# Fitting an antibody to a helix and its neighbouring loops

How can an antibody hold a surface that mixes greasy side chains, charged groups and exposed backbone? It must cover the nonpolar patches without burying polar atoms that lack partners. The target here is a DUF2158 domain-containing protein from Flavobacteriaceae, possibly a single domain of it. Every structure and outcome below is computed, and none is measured.

Target sequence: MKEIVQGNVVKLKSGGPEMTVLRVIGQENSNSREIHSDKLYVFGGHNIGDVVCEWFDKLDAKCKIFKSSSLELIKE

Starting antibody Fv: VH: EVQLVESGGGLVQPGGSLRLSCAASGFTTDGNKTHWVRQAPGKGLEWVASILSGRKWKYYADSVKGRFTISADTSKNTAYLQMNSLRAEDTAVYYCARRDDNEDEYDSLHFDYWGQGTLVTVSS VL: DIQMTQSPSSLSASVGDRVTITCRASQSNDDSLAWYQQKPGKAPKLLIYSGDTLQSGVPSRFSGSRSGTDFTLTISSLQPEDFATYYCQQPNVEEITITFGQGTKVEIK

In silico complex, binder last:
Amino acid sequence: MKEIVQGNVVKLKSGGPEMTVLRVIGQENSNSREIHSDKLYVFGGHNIGDVVCEWFDKLDAKCKIFKSSSLELIKE
Amino acid sequence: EVQLVESGGGLVQPGGSLRLSCAASGFTTDGNKTHWVRQAPGKGLEWVASILSGRKWKYYADSVKGRFTISADTSKNTAYLQMNSLRAEDTAVYYCARRDDNEDEYDSLHFDYWGQGTLVTVSS
Amino acid sequence: DIQMTQSPSSLSASVGDRVTITCRASQSNDDSLAWYQQKPGKAPKLLIYSGDTLQSGVPSRFSGSRSGTDFTLTISSLQPEDFATYYCQQPNVEEITITFGQGTKVEIK
């Protein structure tokens, strides 16, 4: 079981597109803006360790937060 | 069983201070996000403050910023609300509340568990 | 900033009636809304979260729905134990606020 980290390529275990990990909420070595963003996500109901993922649907950039347990690591 | 118990309420004069406690039991060790919600007599519910105790990330309603301080002692599974410079409009029953730590809703902020409340009365 | 308008502020109904309570969100991008029941002298109890998801242990006569910025709590057949005040609740993450509706008191005729 490999830890998912920023920069990894993942997909949902249930299927779907490959996604890039932009950030793990609460990750170390974050600057003040990143910490502020994490604090907002946590206020909104997300948890430390949740994974911010990005992918494209045609020309539309999509961004969504998933639990790491829902994700399969594709590329490191 | 999951339980939240508030304590520390009482009668205090304007300008005074009180410290409320929210003791939690039956919760897992992860997801210690505790919220304070108050209700003035005959009025509706008002969010006051929240804390993620593991990181000591703290959030305050504008009406209490600079006067109230939320904190936690993770070894006691207890959150605190230090209330200073109290005003008559702070008179309320104070509840602590938490969301269930299950995985059902990642983008929802709601309160599954509530204590029974502790009354704070600010009066001359 | 006016956040949510809950209506009606009170209503009277008979056992068995269909009851509808509406909460209008101030922003169209709000999709995280919860409904609570509160009886006198008691803490609120969660009924519905995420607009339409029934909390475990809550009777199926309670339901939630959404049309645009209007969220609705429905009690399909009012029971004597449903005497209570009902509140909607929604966060605003960007403003770091949590807002409750002003409440709807449900009384039996």

H: and L: mark the antibody's heavy and light chains; unprefixed residues belong to the target. Numbering is sequential along each chain. The site comprises a helical stretch, including K39, L40, V42, F43 and G44, and loop residues such as G26 and G45 to I48. Each variant makes one replacement in the incumbent, the best design so far.

## 1. L:I96L

L:I96, in CDR-L3, rests against L40 and F43. True or false: leucine here is predicted to bind about equally well?

False; predicted binding is worse. No reliable pose emerges, which suggests that the position of isoleucine's branch matters as well as its greasiness.

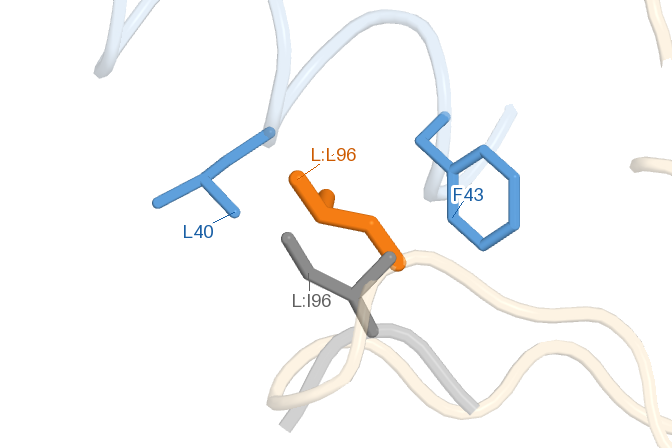
L:I96L beside L40 and F43, with the old side chain gray, the new one orange and target residues blue. Dashes in these pictures mark polar contacts in a single prediction; the description keeps to bonds found in a majority of the models.

## 2. H:Y106P

H:Y106, in CDR-H3, lies against H46 and K67, and its backbone hydrogen-bonds to H46. Would proline improve predicted binding?

No, it is a setback, and the variant cannot be placed with confidence. Proline removes the aromatic ring and constrains the backbone; either could be responsible.

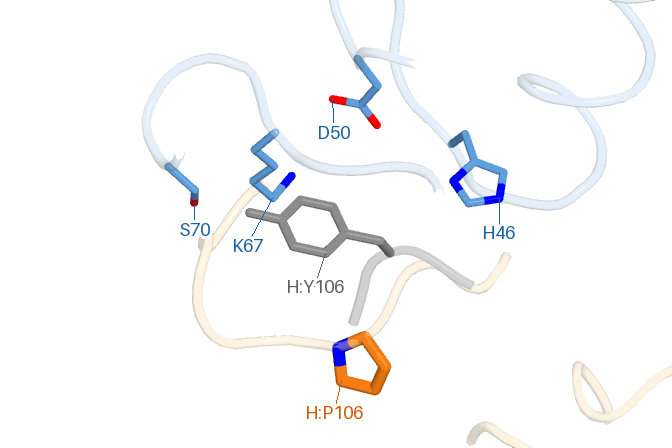
H:Y106P with H46, D50, K67 and S70.

## 3. H:G54I

H:G54, in CDR-H2, makes no lasting target contact. Does isoleucine favour or disfavour modelled binding?

It favours it, and this variant becomes the incumbent. Isoleucine makes no lasting contact either, so contacts leave the gain unexplained. Perhaps it restricts the loop's flexibility.

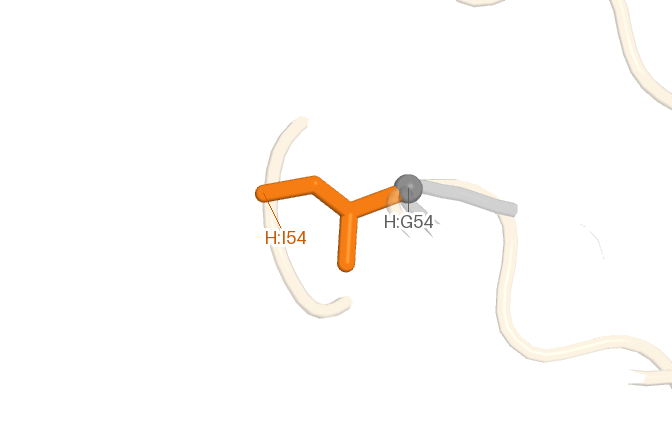
H:G54I, with no target residue close enough to draw.

## 4. H:W57F

H:W57, in CDR-H2, spans D38, K39, V42 and I48. Does phenylalanine enhance predicted affinity?

No, it diminishes it, leaving no dependable pose. A single ring probably cannot bridge helix and loop as tryptophan's fused rings do.

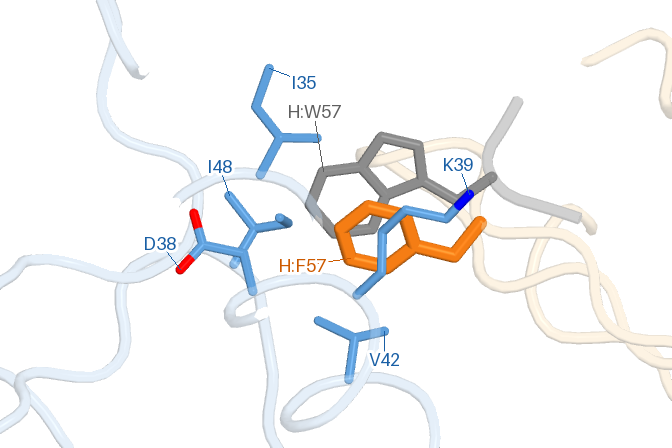
H:W57F laid onto the earlier pose, with I35, D38, K39, V42 and I48.

## 5. H:L52M

H:L52, also in CDR-H2, nestles against V42 and I48. Is it true that methionine and the incumbent are expected to bind about equally?

True, and the incumbent stays. Methionine keeps V42 but loses I48, so this nonpolar patch seems to tolerate some change of shape.

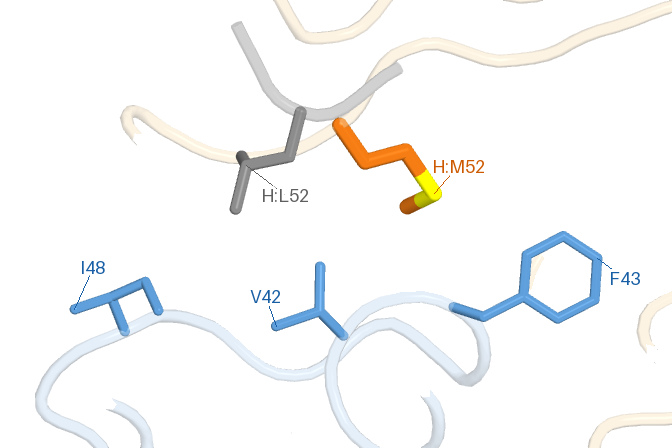
H:L52M with V42, F43 and I48.

## 6. L:V93Y

L:V93, in CDR-L3, leans on L40. Would swapping it for tyrosine improve predicted binding?

No, the setback is large. The variant has no trustworthy pose; a rigid ring may be too bulky this close to the helix.

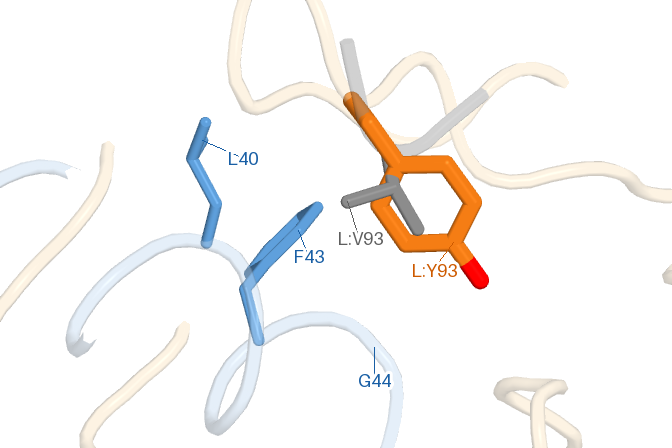
L:V93Y with L40, F43 and G44.

## 7. H:R55H

H:R55, in CDR-H2, hydrogen-bonds to the G26 backbone and lies along G26 and I48. Does histidine favour or disfavour computed binding?

It strongly disfavours it, and the placement becomes uncertain. Shorter and mostly neutral, histidine probably cannot match arginine's reach to that backbone.

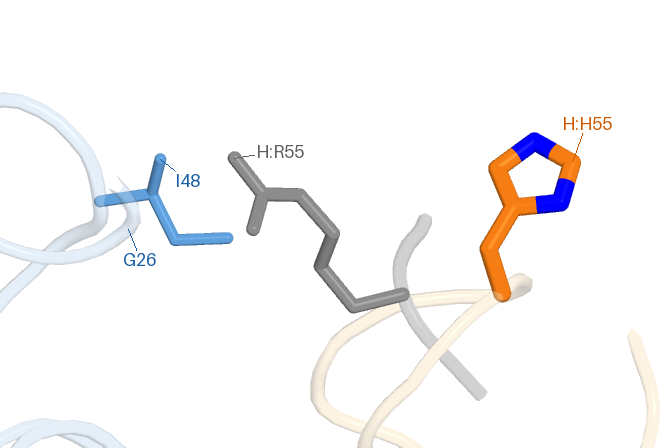
H:R55H with G26 and I48.

## 8. H:L109V

H:L109, in CDR-H3, only grazes F43 and G44. Does the valine variant show enhanced predicted affinity?

Yes, and it becomes the incumbent, retaining H:G54I. Valine settles against G44. Glycine leaves the backbone exposed, and a compact side chain may fit that shallow surface more snugly.

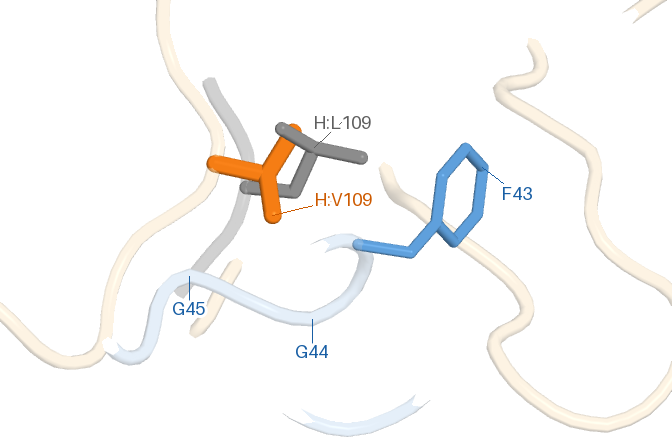
H:L109V with F43, G44 and G45.

## 9. H:W57F in the updated incumbent

H:W57 now touches I35 as well as D38, K39, V42 and I48. True or false: phenylalanine and tryptophan give about equal predicted binding in this setting?

False; the variant is far worse, again without a reliable pose. Losses in both backgrounds suggest that tryptophan's broad face is important.

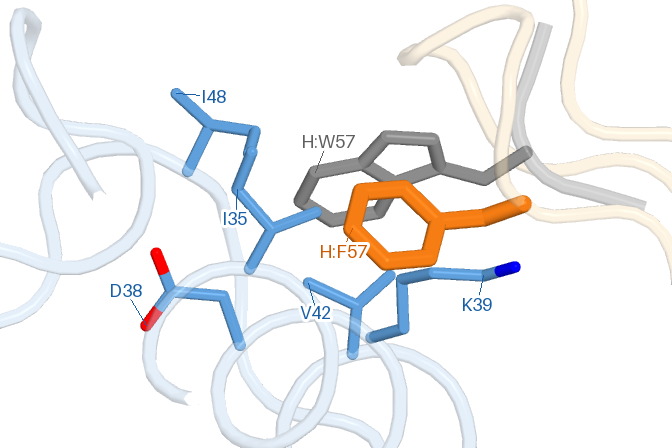
H:W57F laid onto the earlier pose, with I35, D38, K39, V42 and I48.

## 10. H:D107P

H:D107, in CDR-H3, hydrogen-bonds to H46. Would proline here improve on the incumbent's predicted binding?

No, it is a large setback, with no convincing placement. Proline's side chain cannot hydrogen-bond, and its ring may also distort the loop.

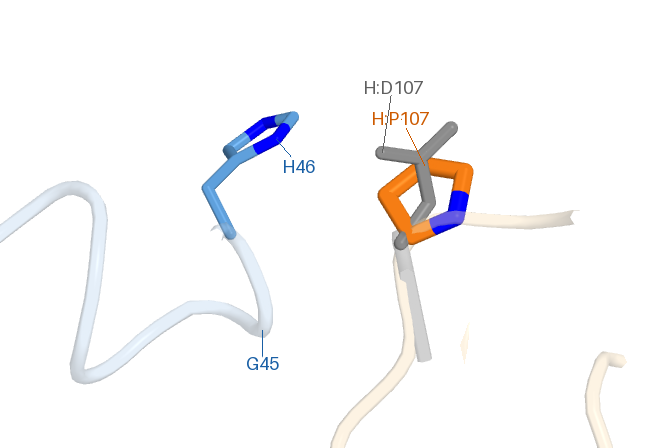
H:D107P laid onto the earlier pose, with G45 and H46.

## 11. L:V93F

L:V93 still sits against L40. Does phenylalanine favour or disfavour modelled binding?

It strongly disfavours it. The ring lies on F43 and G44 instead. Elsewhere, H:K33 gains a hydrogen bond to the H46 backbone, H:Y106 meets G45, and H:D107 forms a backbone-to-backbone bond with G44. However, H:W47 leaves F43, and H:Y59 loses both its packing and its hydrogen bond with K39. The ring appears to displace the helix, costing more than the new contacts repay.

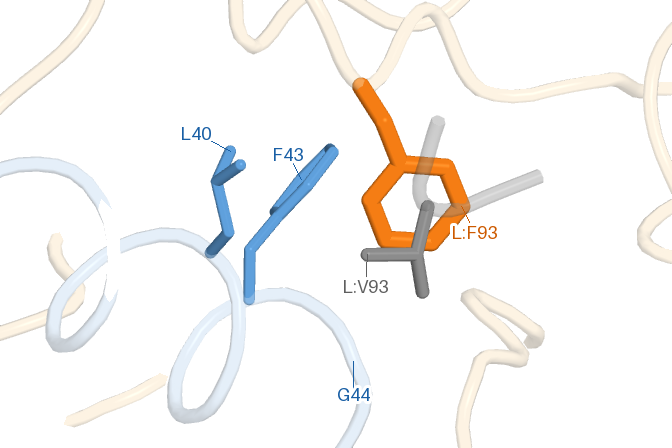
L:V93F with L40, F43 and G44.

## 12. L:N92D

L:N92, in CDR-L3, just brushes F43. Does aspartate enhance predicted affinity?

No, it is comparable, so the incumbent remains. Aspartate brushes F43 just as lightly, and its charge probably stays exposed to water.

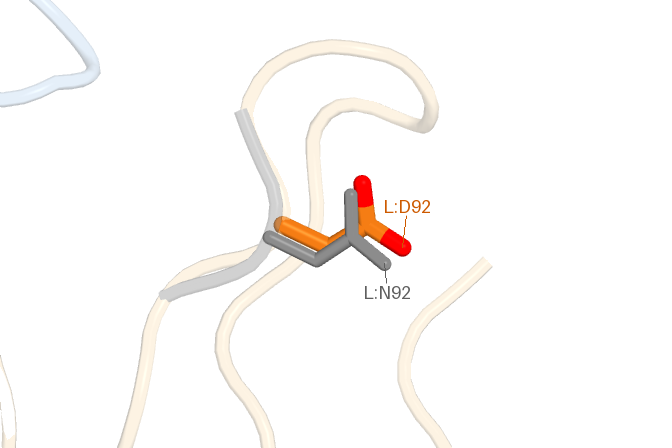
L:N92D, with no target residue close enough to draw.

## 13. H:S108T

H:S108, in CDR-H3, makes glancing contact with G45. Is it true that threonine leaves expected binding about the same?

True, and the replacement is not kept. Threonine skims both G44 and G45, apparently too lightly for its extra methyl group to matter.

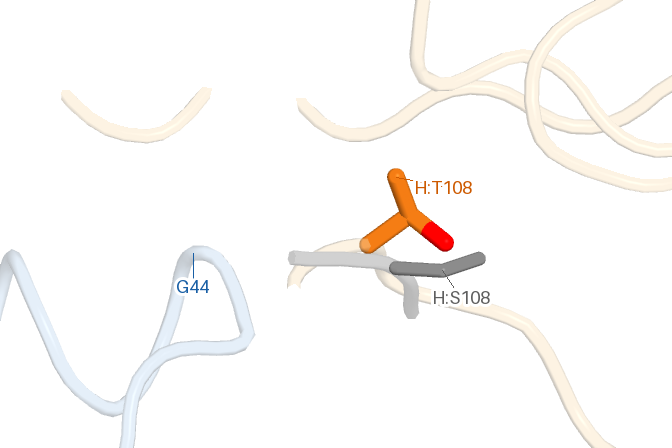
H:S108T with G44.

## 14. H:R55P

H:R55 still bonds to the G26 backbone and covers G26 and I48. Would proline improve predicted binding?

No, it falls far behind. Proline makes no stable target contact. Together with the histidine result, this points to a need for a long hydrogen-bond donor.

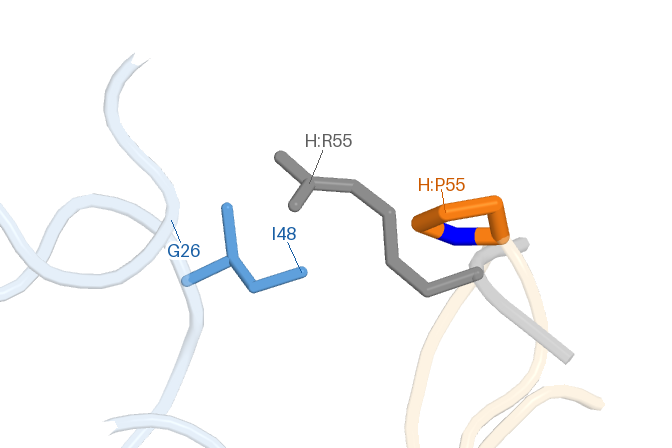
H:R55P with G26 and I48.

## 15. H:K33L

H:K33, in CDR-H1, hydrogen-bonds to the V42 backbone in the incumbent. Does leucine favour or disfavour computed binding?

It favours it, and this variant becomes the incumbent. Leucine packs against V42 and F43, while the H:G31 backbone and H:N32 gain hydrogen bonds to N47. Burying leucine beside greasy residues probably costs less than burying a charge, and the neighbours' new bonds may help too.

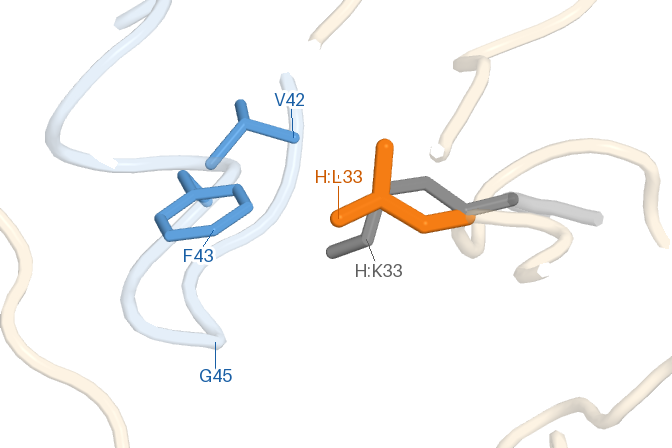
H:K33L with V42, F43 and G45.

## 16. L:V93L

L:V93 continues to touch L40. Does the leucine variant show enhanced predicted affinity?

No, it is comparable, and valine stays. Leucine trades L40 for F43 and G44, as phenylalanine does. The aromatic variants therefore probably suffer from ring bulk and rigidity, rather than simply from losing L40.

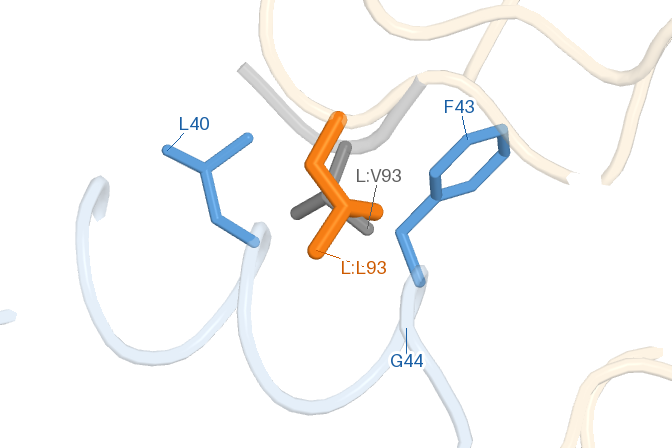
L:V93L with L40, F43 and G44.

## What this target wants

The best design carries H:G54I, H:L109V and H:K33L. It is predicted to bind far better than the starting antibody, with a confidently modelled interface.

Final sequence: VH: EVQLVESGGGLVQPGGSLRLSCAASGFTTDGNLTHWVRQAPGKGLEWVASILSIRKWKYYADSVKGRFTISADTSKNTAYLQMNSLRAEDTAVYYCARRDDNEDEYDSVHFDYWGQGTLVTVSS VL: DIQMTQSPSSLSASVGDRVTITCRASQSNDDSLAWYQQKPGKAPKLLIYSGDTLQSGVPSRFSGSRSGTDFTLTISSLQPEDFATYYCQQPNVEEITITFGQGTKVEIK

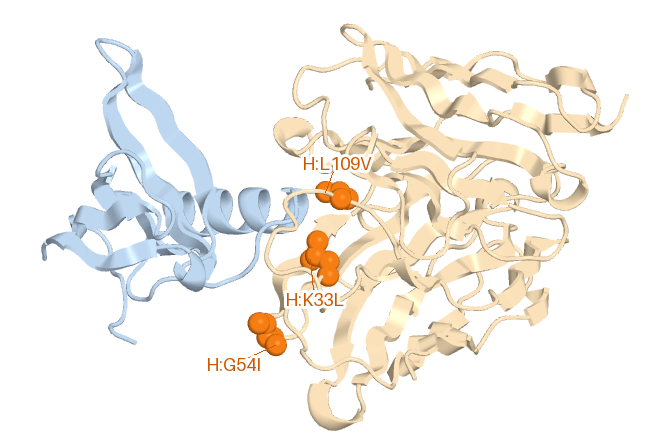
The whole final complex, with the target pale blue, the binder pale orange and side chains that differ from the start as orange spheres.

The predictions favour well-fitted nonpolar cover for the helix. H:L33 and H:L52 meet V42, while H:W57 stretches from I35 to I48. F43 is surrounded by H:L33, H:W47, H:Y59, L:I96 and L:I98. Compact H:V109 suits G44, and L:V93 and L:I96 cover L40. Isoleucine is also favoured over glycine at H:54, despite lacking a steady contact.

Polar groups are favoured where they find partners: H:R55 at the G26 backbone, H:Y59 at the K39 backbone, H:R99 at the G45 backbone and N47, and H:G31 and H:N32 at N47. H:D107 ends up resting against H46. The conservative replacements tried at H:52, H:108 and L:92 make little difference.

The predictions argue against aromatic rings at L:93, leucine at L:96, a smaller ring at H:57, short side chains at H:55, and proline at H:106 or H:107.